Client: The target is a bacterial SCP2 domain-containing protein: MKLSFLLFVLFLKLSRAARTHTAFKNYIGTVQLRILIKTADNRWGRVFIFDQGRVLSKSGADHPFDAALVWSDPNTAFKVMLAGTDEATFAAAAGGKVKVEGMAYYIQWFNDAVKLIM

The starting nanobody, numbered sequentially along its chain, is: QVQLVESGGGLVQAGDSLRLSCAASGLISSIHSIGWFRQAPGREREFVASINWSTGSTYGTDSVKGRFAISRDNAKNTMYLQMNSLKPEDTAVYYCAAFVISYDEPLYVYWGQGTQVTVSS

Consultant: All structures and binding effects here are computed, not measured.

Client: The first step makes G35L in the binder's CDR1 and F99D in CDR3. G35 grazes target F90, while F99 rests against target T89, F90 and A93.

Consultant: Predicted affinity decreases sharply, and no reliable pose emerges. Burying a charge or crowding F90 could each be responsible.

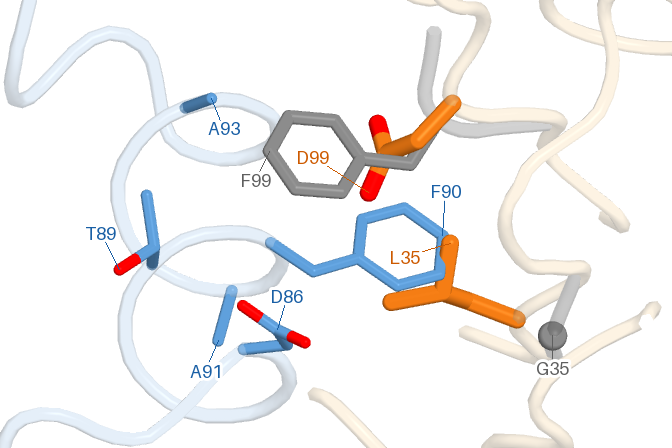
F99D and G35L overlaid on the earlier pose near target T89, F90 and A93, with old side chains gray, new ones orange and target residues blue. Each close-up shows one of several predicted models, with close polar atoms joined by dashes; some don't hold up in repeat predictions, and the text doesn't count them.

Client: What about H32N in CDR1? H32 touches and hydrogen-bonds to target D86.

Consultant: It is predicted to strengthen binding and joins the running best. N32 keeps both interactions, so the contacts alone don't explain the gain.

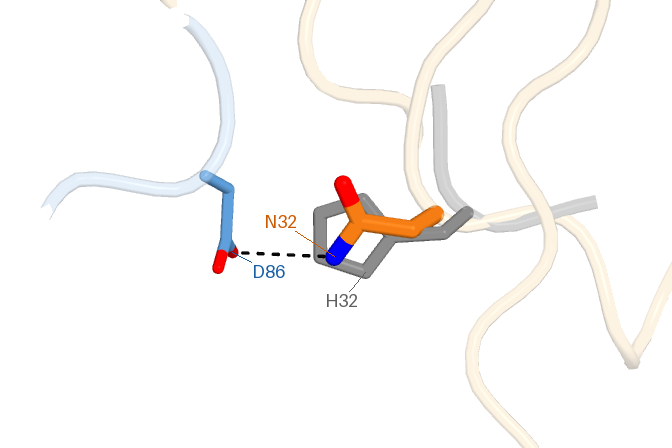
H32N beside target D86.

Client: Next are A98H and L107I in CDR3. A98 brushes target F90, and L107 lies against target V98 and V100.

Consultant: The pair is predicted to weaken binding greatly, leaving the pose uncertain. Histidine's bulk or isoleucine's earlier branching may fit poorly.

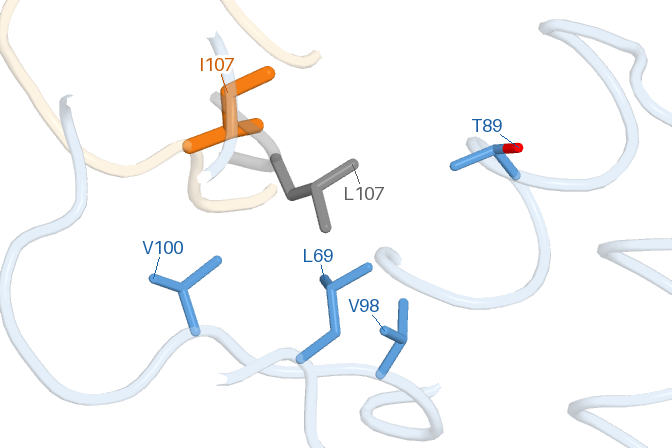
L107I overlaid on the earlier pose near target V98 and V100.

Client: And N52R in CDR2 with I101L in CDR3? Both old residues skim target D86, and I101 also skims target Q108.

Consultant: Predicted affinity increases, so both are carried forward. R52 forms salt bridges with target D86 and E87, and both new residues press against D86, though binder L107 loses target V98. Charge pairing plausibly helps, but neither substitution is tested alone.

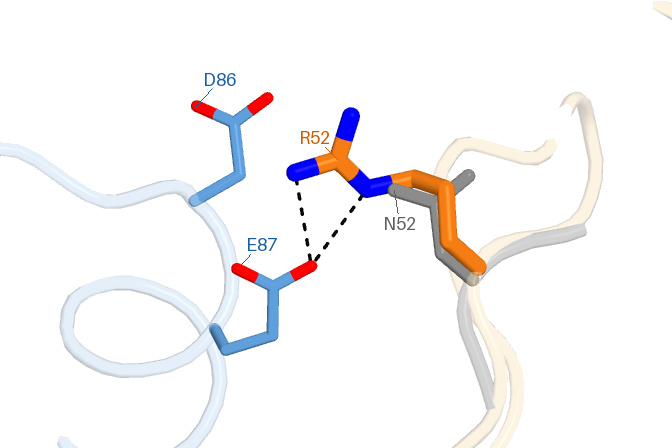
N52R beside target D86 and E87.

Client: How do G35A and F99A fare? G35 lightly touches target F90, and F99 now covers target T89 and F90.

Consultant: Predicted affinity falls steeply, with no dependable pose. Losing the ring probably leaves a hydrophobic gap, though A35 may also interfere.

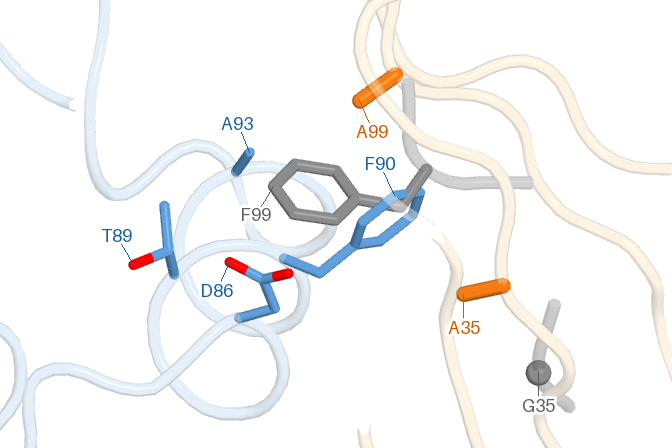
F99A and G35A near target T89 and F90.

Client: Consider Y103H in CDR3. The tyrosine hydrogen-bonds to target Y27 and D112 and packs against target Y105, Q108, W109 and D112.

Consultant: This is predicted to weaken binding substantially, and the pose is unresolved. In this design, the smaller ring may be unable to replace tyrosine's reach.

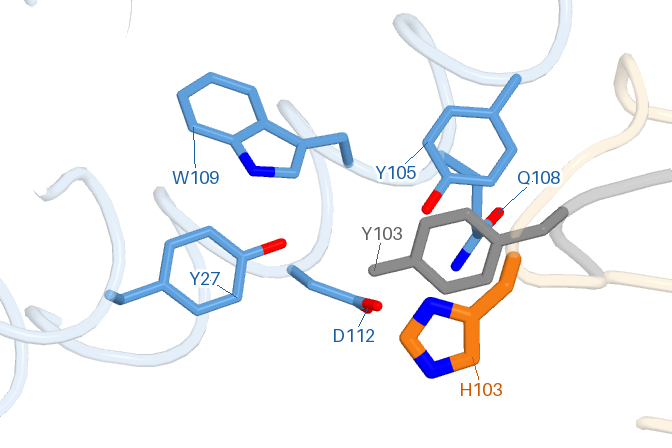
Y103H overlaid on the earlier pose among target Y27, Y105, Q108, W109 and D112.

Client: What of I34V in CDR1, where I34 only just reaches target F90?

Consultant: Predicted affinity decreases markedly. V34 still grazes F90, while binder P106 loses target I107. The contacts explain little, but isoleucine may support the binder's loops from within.

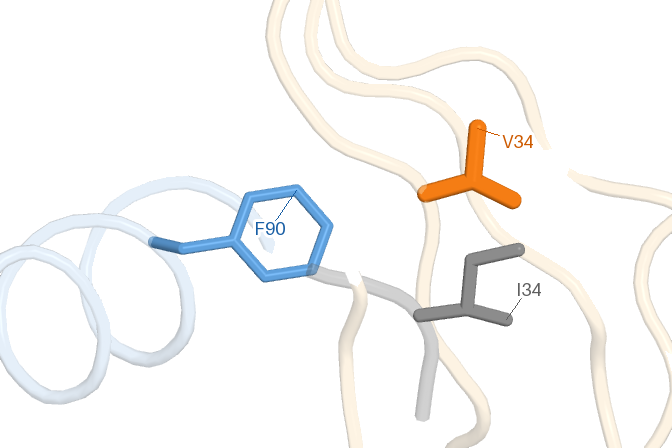
I34V near target F90.

Client: Suppose the step is F99L alone, replacing the ring against target T89 and F90.

Consultant: That is predicted to weaken binding greatly. L99 keeps F90 but not T89. Despite some new packing elsewhere, binder N32 loses target D86, and binder R52 loses its bridge to target E87 and nears the like-charged target K115. Hydrophobicity alone seems insufficient here.

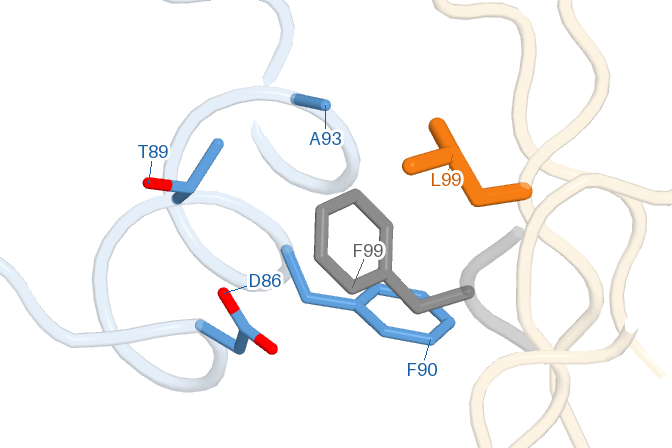
F99L beside target T89 and F90.

Client: What about G35V with F99Y? Again, G35 brushes target F90, and F99 contacts both it and target T89.

Consultant: Predicted affinity drops sharply, and the pose shifts. Both new residues pack against F90, and Y99 hydrogen-bonds to its backbone. The binder's framework gains contacts, but its N32 and R52 lose their packing against target D86. The added bulk may displace the binder.

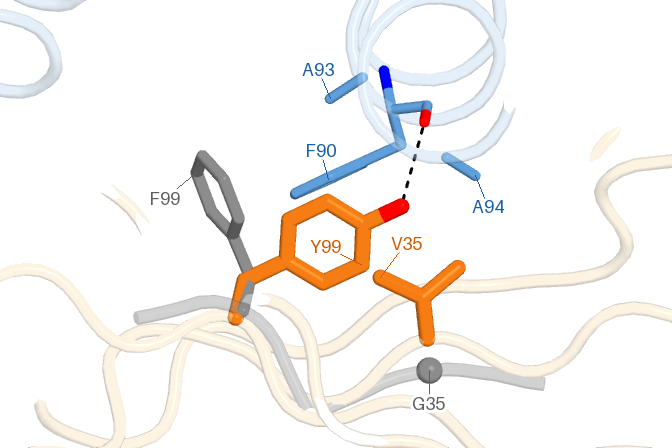
F99Y and G35V near target F90, A93 and A94, with the old binder overlaid on the new pose.

Client: Take S50E in CDR2 with A97Y and F99V in CDR3. All three old residues contact target F90, and F99 also meets target T89.

Consultant: Together they are predicted to weaken binding severely, and no convincing pose appears. Added charge, added bulk and a lost ring could each disturb the pocket around F90.

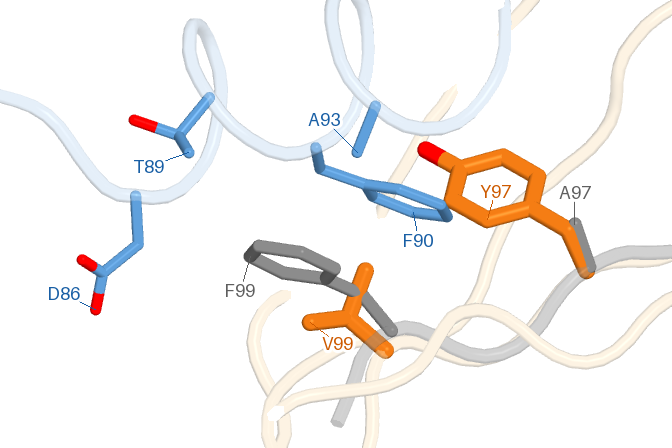
F99V and A97Y overlaid on the earlier pose near target T89 and F90.

Client: And Y103N with L107P? Y103 hydrogen-bonds to target Y27 and D112 and lies along the target's Y105 to D112 helix, while L107 touches target V100.

Consultant: Predicted affinity decreases greatly. In a shifted pose, N103 meets target M103, P107 meets target V98 and K99, and binder N32 leaves target D86. Losing the ring or constraining the backbone may reshape CDR3.

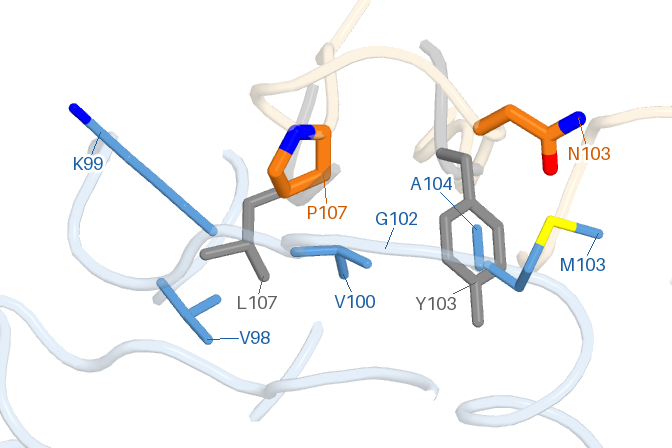
Y103N and L107P near target V98, K99 and M103, with the old binder overlaid on the new pose.

Client: Now S33L in CDR1, with Y103H and Y108K in CDR3. S33 touches target F90, Y103 has those same hydrogen bonds and helix contacts, and binder Y108 has no consistent partner.

Consultant: The trio is predicted to strengthen binding and becomes the running best. L33 spans target D86, E87 and F90. H103 keeps only target Y105 and Q108, and K108 stays unpaired. Binder F37 and L107 regain target A91 and V98, respectively. Since Y103H alone fares badly, its companions apparently compensate, perhaps through leucine's broader packing.

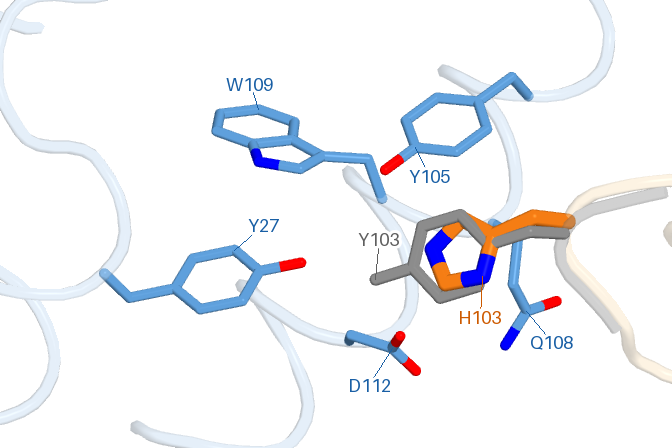
Y103H among target Y27, Y105, Q108, W109 and D112.

Client: What happens with S50D and L101I? S50 sits against target F90, and L101 now skims target D86, Q108 and K115.

Consultant: Predicted affinity decreases considerably. I101 packs against D86 and D50 keeps F90, but D50 lies near the negative target E87, which binder Y59 no longer contacts. Repulsion is a likely contributor.

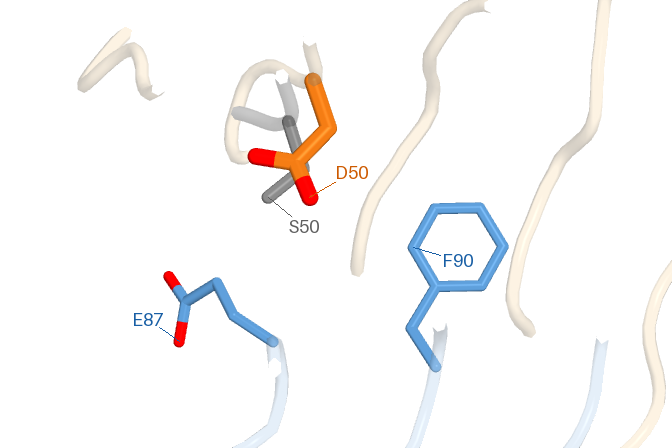
S50D beside target E87 and F90.

Client: How about A98S and L101D? A98 grazes target F90, and L101 brushes target D86, Q108 and K115.

Consultant: They are predicted to weaken binding. S98 still grazes F90, D101 brushes only Q108, and binder P106 trades target I107 for target V100. Aspartate may be unwelcome near the acidic D86.

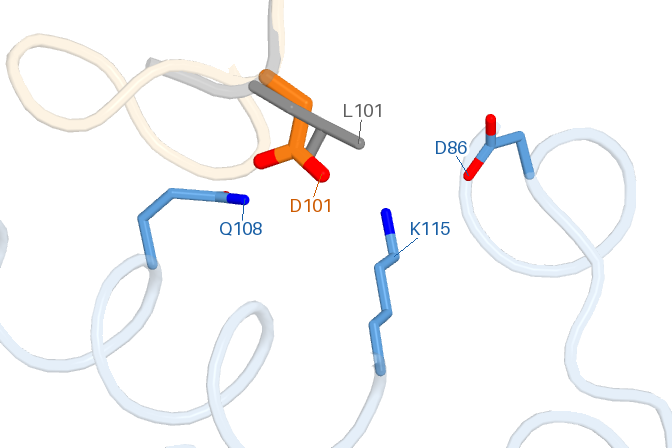
L101D near target D86, Q108 and K115.

Client: Next come S50R and Y59F in CDR2, with F99V. S50 contacts target F90, Y59 target E87, and F99 target T89 and F90.

Consultant: Predicted affinity falls a long way. R50 gains a salt bridge to E87 and F59 keeps its contact, but V99 loses T89, and binder N32 no longer hydrogen-bonds to target D86. The resemblance to F99L suggests the missing ring is involved.

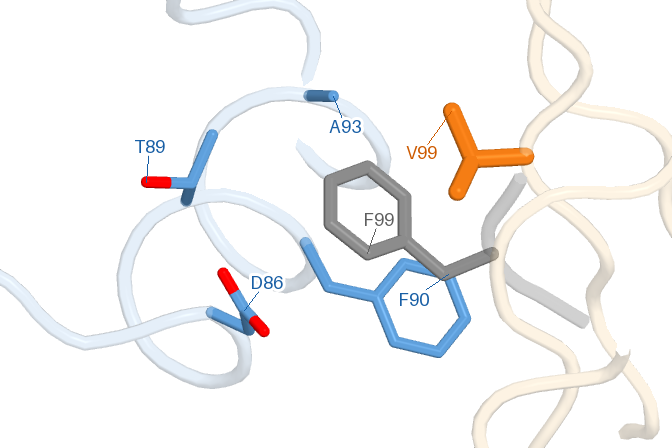
F99V beside target T89 and F90.

Client: And L101M with P106I in CDR3? L101 skims target D86, Q108 and K115, while P106 rests on target A104, I107 and Q108.

Consultant: The pair is predicted to weaken binding greatly. M101 brushes only Q108, while I106 keeps proline's partners and adds target V100. The contacts don't account for so large a loss, though proline may hold the loop in shape.

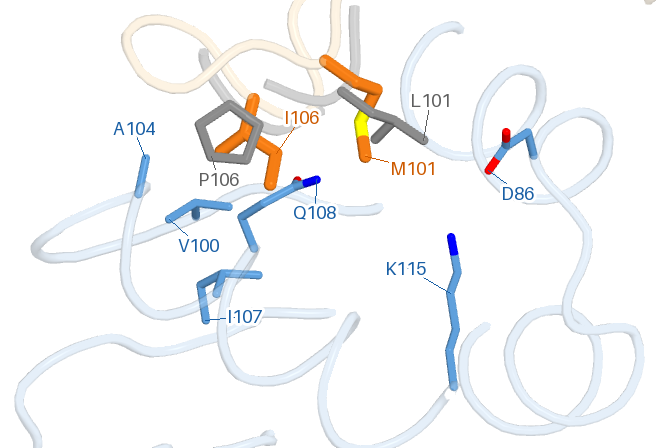
P106I and L101M near target D86, V100, A104, I107 and Q108.

Client: Which design comes out best overall?

Consultant: The one carrying H32N, S33L, N52R, I101L, Y103H and Y108K. Its predicted affinity is far above the starting design's, and its modelled interface is confident.

Its sequence is: QVQLVESGGGLVQAGDSLRLSCAASGLISSINLIGWFRQAPGREREFVASIRWSTGSTYGTDSVKGRFAISRDNAKNTMYLQMNSLKPEDTAVYYCAAFVLSHDEPLKVYWGQGTQVTVSS

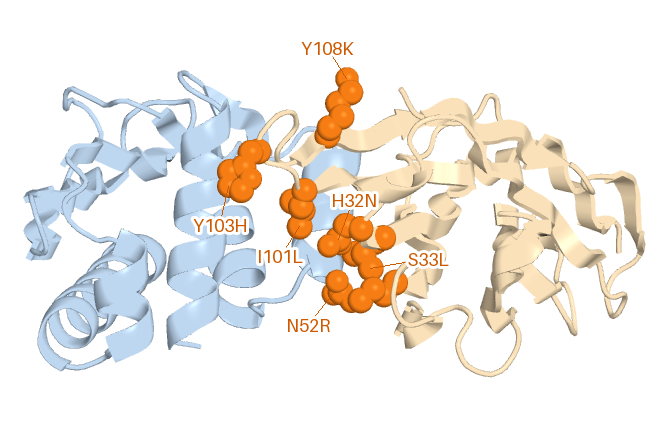
The final complex, with the target pale blue, the binder pale orange and side chains that differ from the start as orange spheres.

Client: So what does this target want from a binder?

Consultant: The predictions favor a close, largely hydrophobic fit around target F90, from binder L33, F37, A97, V109 and especially F99, with small G35 and S50 beside them. At the acidic target D86 and E87, they favor a hydrogen-bond donor at binder 32 and a positive side chain at 52, with Y59 packing alongside.

In CDR3, they favor P106 against target A104, I107 and Q108, and L107 against target V98 and V100. Binder 103 suits a ring against target Y105 and Q108, though histidine is favored only alongside S33L and Y108K.

They disfavor replacing binder F99 or shortening binder I34. From combined steps only, they also argue against enlarging binder 35, 97 or 98, putting acids at 50 or 101, and chasing extra contacts that loosen the hold on target D86.